# Reading an antibody interface with a putative quinol monooxygenase

The target, a putative quinol monooxygenase from Micrococcales: MYSVWVTLQVIAERETHFREAIAANAAASITDEPGCLSFDVIELDPEKLVFAFYERYASPEAFHEAHRQTPHYCEWRKAVETDVVPGSQVVTTGNLWLQK

The starting antibody Fv: VH: EVQLQQSGAELVRPGASVKLSCKASGYNFAEYLMHWVKQTPVHGLEWIGAIETKRGETVYNQKFKGKATLTADISSTTAYMELRSLTSEDSAVYFCISLSLPSPKRYWGQGTTLTVSS VL: DIVMTQSPSSLAVSAGEKVTLSCKSSQSLLDLFNEPIDLAWYQQKPGLSPTLLIYWNERRASGVPDRFTGSGSGTDFTLTITSVQAEDLAVYYCKQNDPPQTFGGGTKLEIK

Computed backbone of the complex, before any changes:
């Protein structure tokens, strides 16, 4: 299993569009991708509009080769360009070592 | 076994349209993207776009917007690419490609040769 | 779009020789968050569809002989074939996977 952790800060004027865009990406990822196991959207700081996404994939290929090529991911990428503070998005990946 | 069987060679005149097909078998067609790639001697391989076969959502390389239209029919497990307003620059071999998980197998159709000639 | 430039466009070598094929990207593929580096190499033998040789820059696909090695980082990537064999006659393509995915122009390898 392959975990993906994303953090970012949202542009205040774009909050509504951002929330719609990430909800659409998360929903489509779960519905349309057999390799996407979970997709959690987390508010880290509601006042500063800092969010995290915790995503789990069946394998690294399910993220890098499948998820990142989907139409819904490509629409998400466009939303990042308009809704996210430039330079604030950080993506961290890892293989699951221990799960209880 | 996974197989992608593409339609036969096409010879068409400039200005016409053509619809190429890619019939899939041996896996759940509705669960995976179908990609399309163009091959010419001059430019090599070029990614055209992909379709989510279940819902018909598409993403295109900007270079091929307006030229290519991707569709899919779940009941026949067949993906289609329509190329419009053909010119000699559209003469190529076209491949369909499906990704099989967990990794890293790529299943390519045998290719369809399109020749656009007056 | 990221442009992938391959060199040389063609070469001919004797069996048993070592060859190195170059692939350069117009933007760095090195990303703190994009490990592994998502660069692939494909082999296309005459009259056949392409097949995957190397993925994630350095990983051999299933069934690919040890003589094929991918390496590089940033903008400069190489495919090395040690002890080239007659069946290695093909065109070799690199591909980057950041949307829109793009291929290099290919390198044709001939065996003397």
């Amino acid at each position: 299993m392959y975990s993906v952790w994303v953090t970012l800060q949202v542009i205040a004027e774009r909050e509504t569009h951002f929330r719609e865009a990430i909800a659409a990406n998360a929903a489509a990822s779960i519905t349309d991708e057999p390799g996407c196991l979970s997709f959690d959207v987390i508010e880290l700081d509601p006042e500063k509009l800092v969010f995290a996404f915790y995503e789990r994939y069946a394998s690294p290929e399910a993220f890098h080769e499948a998820h990142r090529q989907t139409p819904h991911y490509c629409e998400w990428r466009k939303a990042v360009e308009t809704d996210v503070v430039p330079g604030s998005q950080v993506v961290t990946t890892g293989n699951l070592w221990l799960q209880k | 076994e996974v197989q992608l069987q593409q339609s036969g060679a096409e010879l068409v005149r400039p200005g016409a349209s053509v619809k190429l097909s890619c019939k899939a078998s041996g896996y759940n067609f509705a669960e995976y993207l179908m990609h399309w790639v163009k091959q010419t001697p001059v430019h090599g391989l070029e990614w055209i776009g992909a379709i989510e076969t279940k819902r018909g959502e598409t993403v295109y390389n900007q270079k091929f917007k307006g030229k290519a239209t991707l569709t899919a029919d779940i009941s026949s497990t067949t993906a289609y690419m329509e190329l419009r307003s053909l010119t000699s620059e559209d003469s190529a071999v076209y491949f369909c490609i499906s990704l099989s998980l967990p990794s890293p197998k790529r299943y390519w159709g045998q290719g369809t040769t399109l020749t656009v000639s007056s | 779009d990221i442009v992938m430039t391959q060199s040389p466009s063609s070469l001919a070598v004797s069996a048993g020789e070592k060859v190195t094929l170059s692939c350069k990207s117009s933007q760095s593929l090195l990303d703190l968050f994009n490990e592994p580096i998502d660069l692939a190499w494909y082999q296309q033998k005459p009259g056949l569809s392409p097949t995957l040789l190397i993925y994630w820059n350095e990983r051999r696909a299933s069934g690919v002989p040890d003589r094929f090695t991918g390496s590089g980082s940033g903008t400069d990537f190489t495919l090395t074939i040690t002890s080239v064999q007659a069946e290695d006659l093909a065109v070799y393509y690199c591909k980057q996977n950041d949307p829109p995915q793009t291929f290099g122009g290919g390198t044709k390898l001939e065996i003397k």

The site is mostly helical. It combines acidic Asp32, Glu61 and Glu65, polar Gln69, and basic Arg68 and Arg77 with small nonpolar surfaces at Pro34, Ala66 and Pro71.

Binder residues are marked VH or VL, and unmarked residues are the target's. Numbering is sequential along each chain. All structures and changes in binding are computed, not measured. Each variant is built on the current lead, initially the starting Fv.

## 1. VH Tyr32→Phe and VL Asn97→Ser

VH Tyr32 rests against Pro34, while VL Asn97, in CDR-L3, hydrogen-bonds to Glu65, Gln69 and the His64 backbone. In the prediction, the variant behaves as a severely compromised binder. No reliable pose emerges. Serine may be too short to bridge those partners, although the lost tyrosine hydroxyl could also matter.

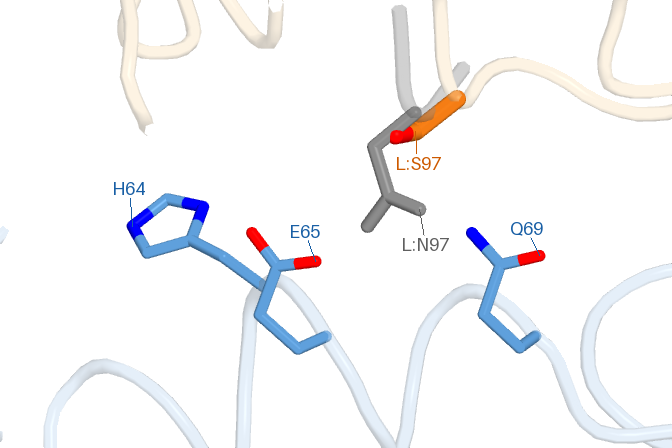
VL Asn97→Ser beside His64, Glu65 and Gln69, with the old side chain gray, the new one orange and target residues blue. These views use one predicted model apiece and draw its polar contacts as dashes; the text counts only contacts that most of the models share.

## 2. VH Leu101→Phe and VH Ser103→Arg

In CDR-H3, VH Leu101 touches Glu61 and Ala62, and VH Ser103 has no steady partner. Versus the current lead, this variant is predicted to be the weaker binder. Phenylalanine keeps both contacts and adds Ala66, while arginine remains unengaged. The contacts do not explain the loss.

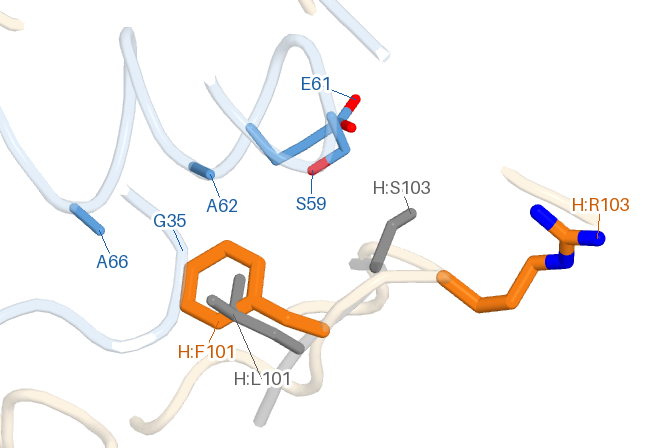
VH Leu101→Phe and VH Ser103→Arg with Glu61, Ala62 and Ala66.

## 3. VH Pro102→Gln and VL Tyr55→Phe

VH Pro102 in CDR-H3 and VL Tyr55 in the framework both graze Glu61. For predicted binding, the pair is detrimental. The variant cannot be placed with confidence, leaving the cause unclear.

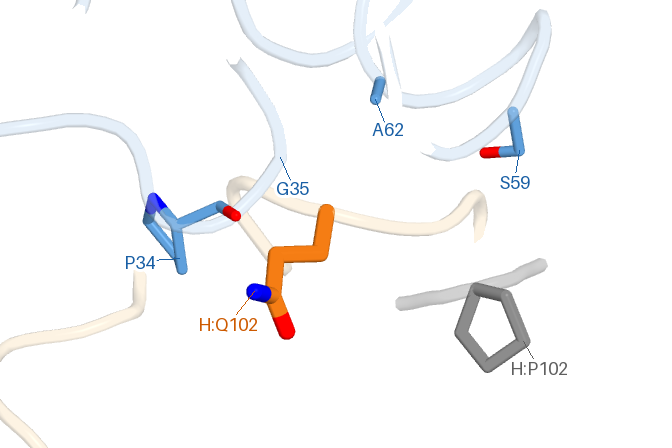
VH Pro102→Gln, overlaid on the earlier pose, near Pro34, Gly35 and Ala62.

## 4. VH Leu33→Tyr and VH Glu57→Gln

VH Leu33, in CDR-H1, lies against Gln69 and Thr70, and VH Glu57, in CDR-H2, meets Pro71. The substitutions leave the Fv a much weaker predicted binder. Its pose is uncertain. Tyrosine may crowd the space that leucine fills, though neither change is tested alone.

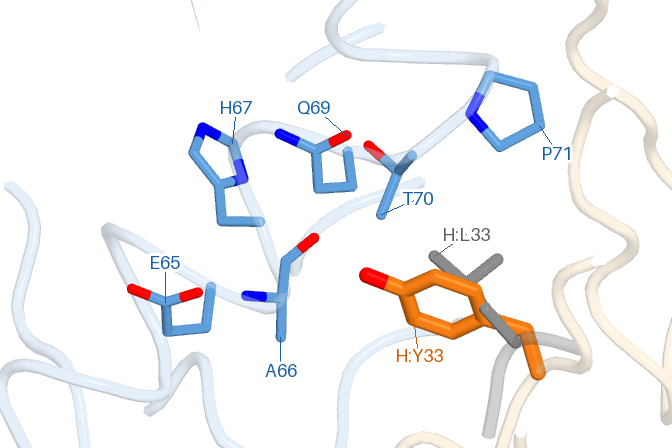
VH Leu33→Tyr, overlaid on the earlier pose, near Gln69 and Thr70.

## 5. VH Leu33→Asp and VL Asn34→Arg

The same leucine beside Gln69 and Thr70 changes, along with VL Asn34, a CDR-L1 residue without a steady contact. The modelled variant behaves as a compromised binder and lacks a dependable pose. Partly burying aspartate in place of leucine would plausibly strip water from its charge without compensation.

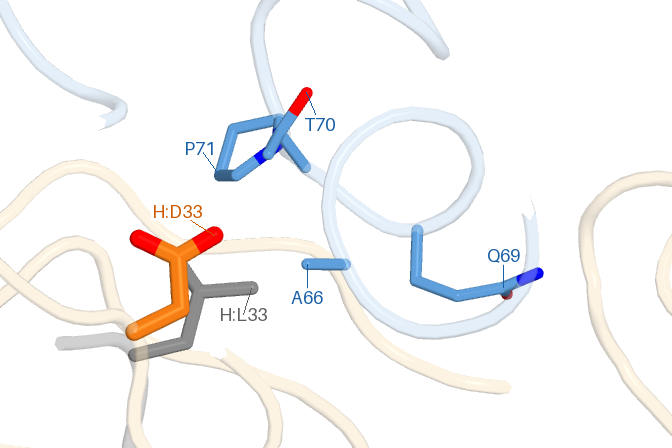
VH Leu33→Asp with Ala66, Gln69, Thr70 and Pro71.

## 6. VH Arg106→Ser and VL Phe33→Leu

VH Arg106, in CDR-H3, forms a salt bridge with Glu65, while VL Phe33, in CDR-L1, brushes Thr93. Against the current lead, this variant is expected to bind more weakly. Neither new residue holds a contact, and VL Asn97 loses a hydrogen bond to Gln69. Removing a positive partner for Glu65 is a likely cost.

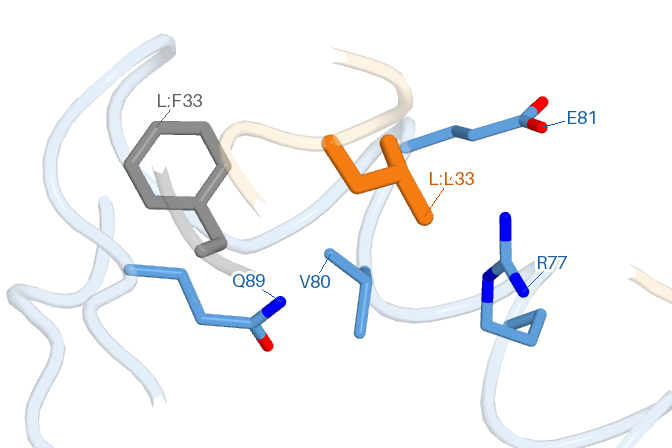
VL Phe33→Leu near Arg77, Val80, Glu81 and Gln89, with the old binder overlaid on the new pose.

## 7. VH Arg55→Gly and VL Asn97→Asp

VH Arg55, in CDR-H2, salt-bridges Asp32, and VL Asn97 bonds to His64, Glu65 and Gln69. For computed binding, the pair is strongly detrimental, and no trustworthy pose results. Aspartate lacks asparagine's donor group and may repel Glu65, while glycine gives up the salt bridge. Either could contribute.

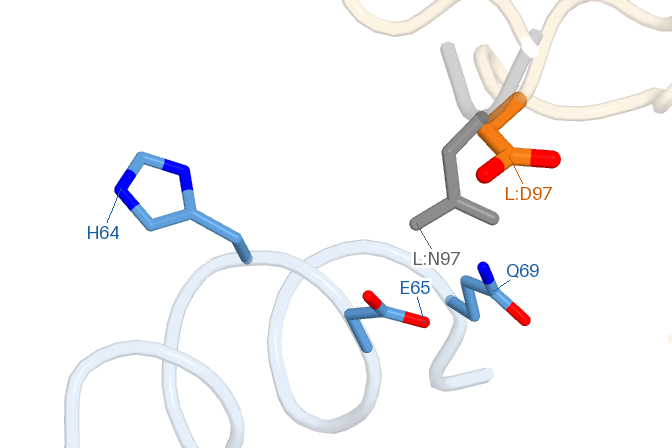
VL Asn97→Asp with His64, Glu65 and Gln69.

## 8. VL Phe33→Leu and VL Trp56→Met

VL Phe33 only skims Thr93, whereas VL Trp56, in CDR-L2, covers Pro60 and Glu61 and hydrogen-bonds to Glu65. These changes leave a far weaker predicted binder with no settled placement. Methionine offers neither tryptophan's broad face nor its ring NH, which probably accounts for part of the drop.

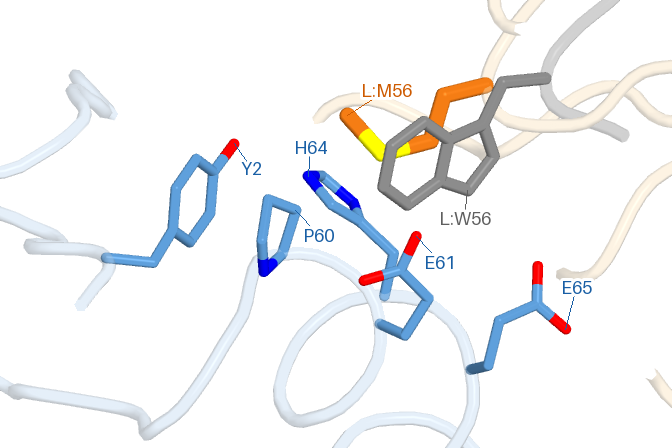
VL Trp56→Met with Pro60, Glu61, His64 and Glu65.

## 9. VL Phe33→Pro and VL Asn97→Ser

This variant alters the light touch on Thr93 and the hydrogen bonds to His64, Glu65 and Gln69. It is predicted to behave as a badly compromised binder. The pose is unresolved. A second loss involving VL Ser97 points toward the missing amide, though proline could also distort CDR-L1.

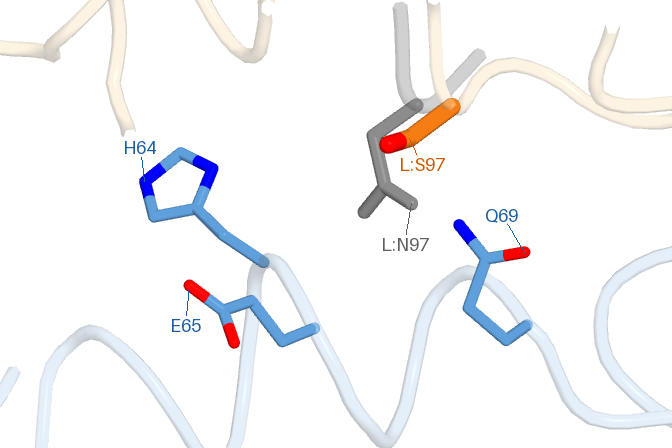
VL Asn97→Ser with His64, Glu65 and Gln69.

## 10. VH Pro102→Glu and VL Pro99→Leu

VH Pro102 grazes Glu61, and VL Pro99, in CDR-L3, sits against Tyr73 and Cys74. Versus the current lead, the variant is predicted to be about equally good, and it is not carried forward.

Glutamate finds no steady partner, and leucine meets Gln69. VL Asn34 gains Thr93, but contacts elsewhere with Asp32, Ala62 and the His64 backbone lapse. Gains and losses may roughly cancel.

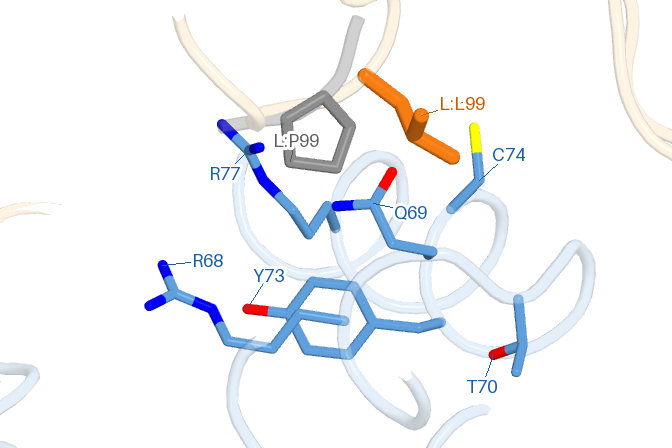
VL Pro99→Leu with Gln69, Tyr73 and Cys74.

## 11. VH Glu52→Asn and VH Pro102→Arg

VH Glu52, in CDR-H2, touches Pro71 and hydrogen-bonds to His72, while lying against the similarly charged Asp32. VH Pro102 just reaches Glu61. For predicted binding, the pair is beneficial, and this variant becomes the current lead.

Asparagine hydrogen-bonds to Asp32, and arginine lies against Pro34. VH His35 and VH Arg106 gain bonds to the backbones of Gln69 and Glu65, respectively, while VL Asn97 loses its bond to His64. Replacing charge repulsion with a hydrogen bond probably helps, though the arginine may share the credit.

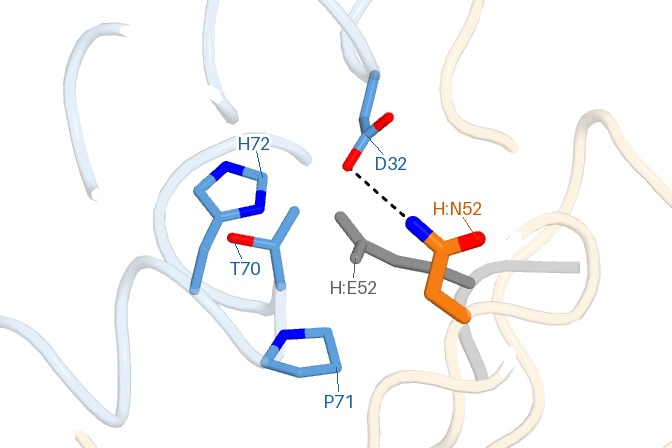
VH Glu52→Asn with Asp32, Pro71 and His72.

## 12. VH Arg106→Glu and VL Asp38→Leu

VH Arg106 now holds Glu65 by a salt bridge and a hydrogen bond. VL Asp38, in CDR-L1, sits near that same acid and salt-bridges Arg68. The substitutions leave a much weaker predicted binder.

Glutamate makes no steady contact, and leucine rests on His64 and Glu65. New packing by CDR-L1 around Val80, Glu81 and Gln89 apparently cannot make up for the lost charge pairs.

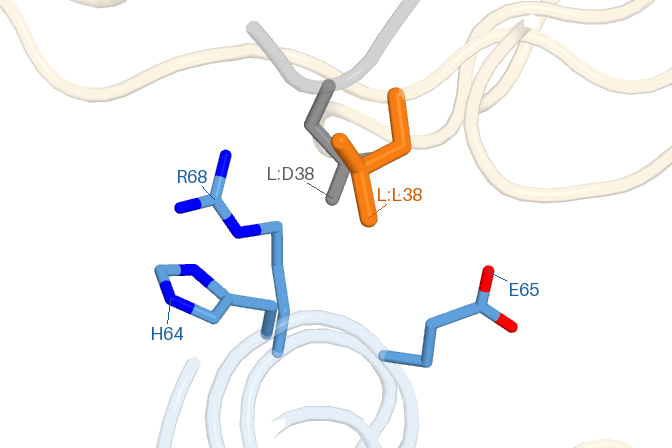
VL Asp38→Leu with His64, Glu65 and Arg68.

## 13. VH Leu33→Gly and VH Glu57→Lys

VH Leu33 contacts Gln69 and Thr70, while VH Glu57 lies on Pro71 and His72, close to Asp32. In the model, the variant behaves as a severely compromised binder with no reliable pose. Lysine might complement Asp32, but any such benefit seems outweighed, perhaps by the gap that glycine leaves.

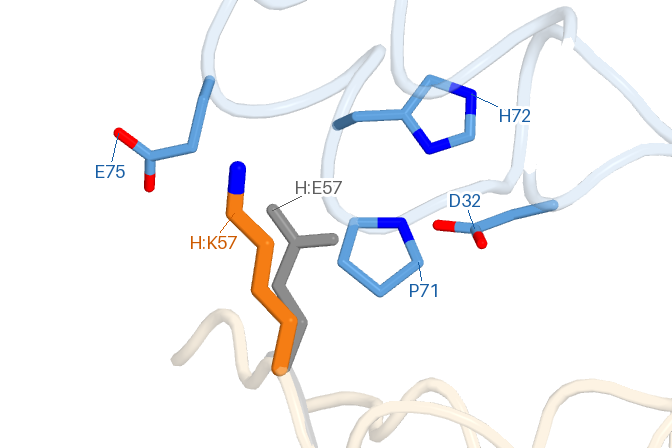
VH Glu57→Lys with Asp32, Pro71, His72 and Glu75.

## 14. VH Arg55→Tyr and VH Leu99→Phe

VH Arg55 pairs with Asp32, and VH Leu99, in CDR-H3, touches Gln69. Compared with the current lead, this variant is expected to be much the weaker binder. Its placement is uncertain. Either aromatic ring could crowd the interface, and tyrosine cannot keep the salt bridge.

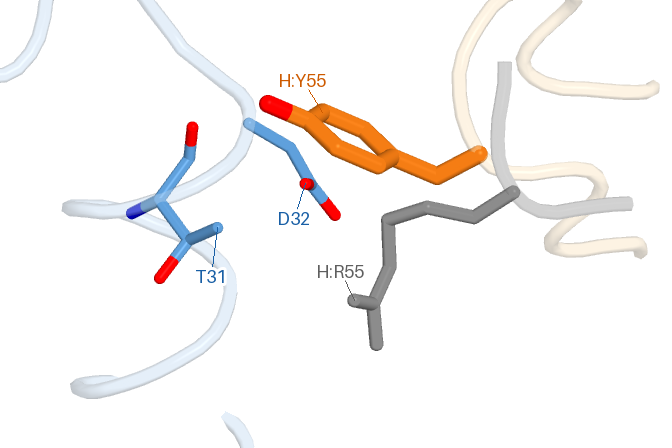
VH Arg55→Tyr, overlaid on the earlier pose, beside Thr31 and Asp32.

## 15. VH Asn52→Leu and VH Arg55→Ser

Both old residues engage Asp32, asparagine through a hydrogen bond and arginine through a salt bridge. For computed binding, the pair is beneficial, and both substitutions join the current lead.

Leucine nestles against Asp32 and Pro71, while serine only grazes Asp32. VH Leu99 and VH Leu101 reach Ala66, VH Glu31 regains Pro34, and VH Glu57 no longer sits near Asp32, although VH Leu33 loses Thr70. Better packing and less repulsion plausibly outweigh the surrendered polar bonds, so the salt bridge appears dispensable here.

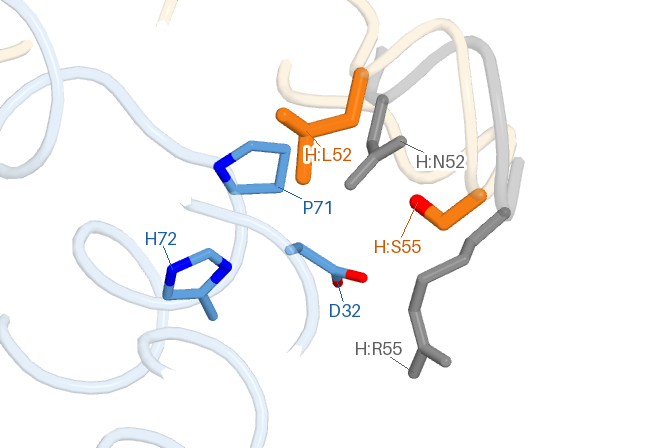
VH Asn52→Leu and VH Arg55→Ser with Asp32, Pro71 and His72.

## 16. VH Leu52→Thr and VL Pro99→Tyr

VH Leu52 spans Asp32 and Pro71, and VL Pro99 meets Cys74. The changes leave the Fv a weaker predicted binder.

Threonine keeps only Asp32, and tyrosine scarcely reaches Cys74. VH Ser55 gains a hydrogen bond to Asp32, but VH Glu57 approaches that acid again, and VL Asn97 loses bonds to Glu65 and Gln69. Reduced packing and a disturbed CDR-L3 may both contribute.

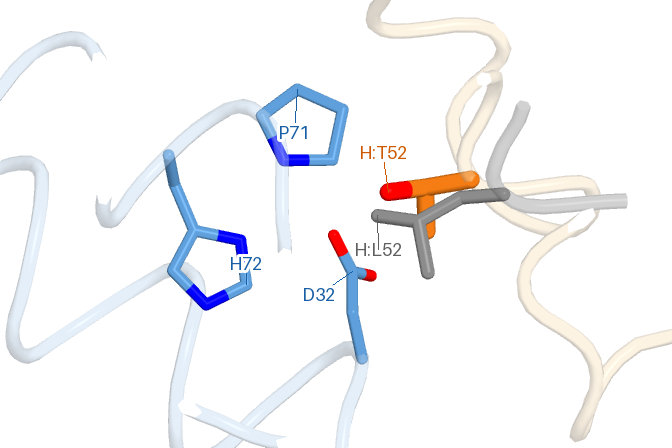
VH Leu52→Thr with Asp32, Pro71 and His72.

## 17. VH Glu31→Asp and VL Asn97→Ser

VH Glu31, in CDR-H1, touches Pro34, and VL Asn97 hydrogen-bonds to Glu65 and Gln69. The variant is predicted to behave as a compromised binder. Aspartate retains Pro34, whereas serine loses the hydrogen bonds and merely brushes Gln69, making it the likelier cause.

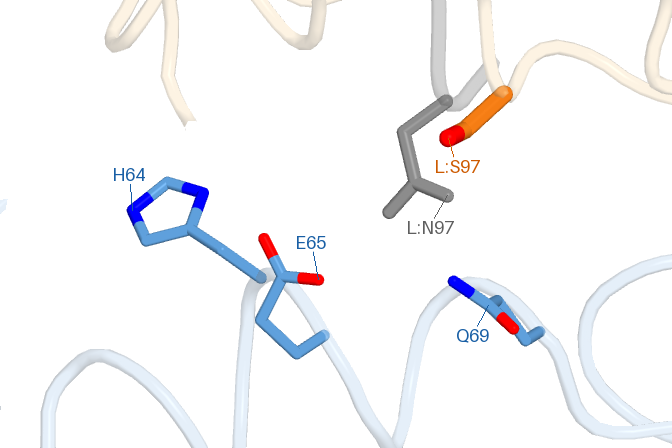
VL Asn97→Ser with His64, Glu65 and Gln69.

## 18. VH Leu101→Ile and VL Phe33→Tyr

VH Leu101 rests on Ala66, and VL Phe33 skims Val91 and Thr93. Versus the current lead, this variant is predicted to bind far more weakly.

Isoleucine shifts to Ala62 and bonds through its backbone to Ser59, while tyrosine meets Arg68. VH Leu99 loses Ala66, and VH Pro104 loses Glu61. These conservative changes may reseat the loops, but the contacts do not clearly explain so large a drop.

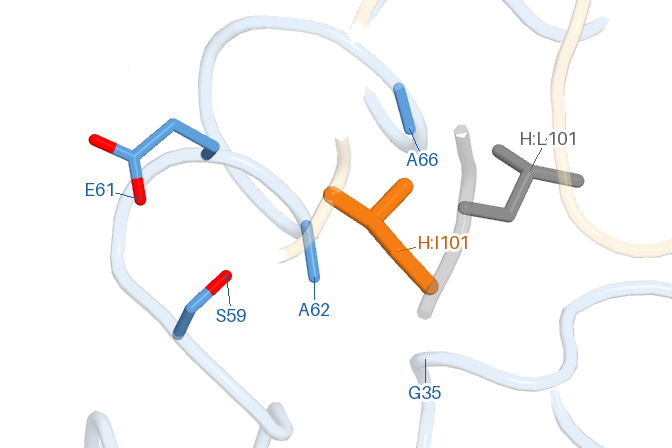
VH Leu101→Ile near Ser59, Ala62 and Ala66, with the old binder overlaid on the new pose.

## The resulting design

The best design is variant 15, predicted to bind far better than the start. Its net substitutions are VH Glu52→Leu, VH Arg55→Ser and VH Pro102→Arg.

Its sequence: VH: EVQLQQSGAELVRPGASVKLSCKASGYNFAEYLMHWVKQTPVHGLEWIGAILTKSGETVYNQKFKGKATLTADISSTTAYMELRSLTSEDSAVYFCISLSLRSPKRYWGQGTTLTVSS VL: DIVMTQSPSSLAVSAGEKVTLSCKSSQSLLDLFNEPIDLAWYQQKPGLSPTLLIYWNERRASGVPDRFTGSGSGTDFTLTITSVQAEDLAVYYCKQNDPPQTFGGGTKLEIK

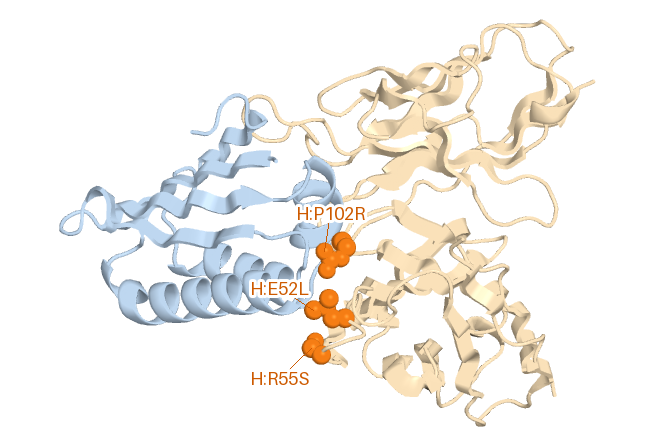
The final complex, with the target pale blue, the binder pale orange and side chains that differ from the start as orange spheres.

## What this target wants

Because substitutions come in pairs, preferences at single positions remain inferences. Around Glu65 and Gln69, the predictions favor well-placed hydrogen bonding from VL Asn97 and VL Trp56, with a positive charge at VH Arg106. VL Gln101 also bonds to Gln69, and VL Asp98 pairs with Arg68 and Arg77, though neither is varied.

Around that polar center, they favor leucine-sized packing: VH Leu33 on Gln69, VH Leu99 and VH Leu101 on Ala66, and VH Leu52 on Asp32 and Pro71. A small serine suits VH position 55 alongside that last leucine, and arginine at VH position 102 reaches Pro34.

The predictions argue against shortening or acidifying VL Asn97, removing the VH Arg106 charge or the VL Trp56 ring, keeping an acid at VH position 52, and reshaping the packing leucines. They also caution against trading the polar contacts with Glu65 and Gln69 for extra contacts at the rim.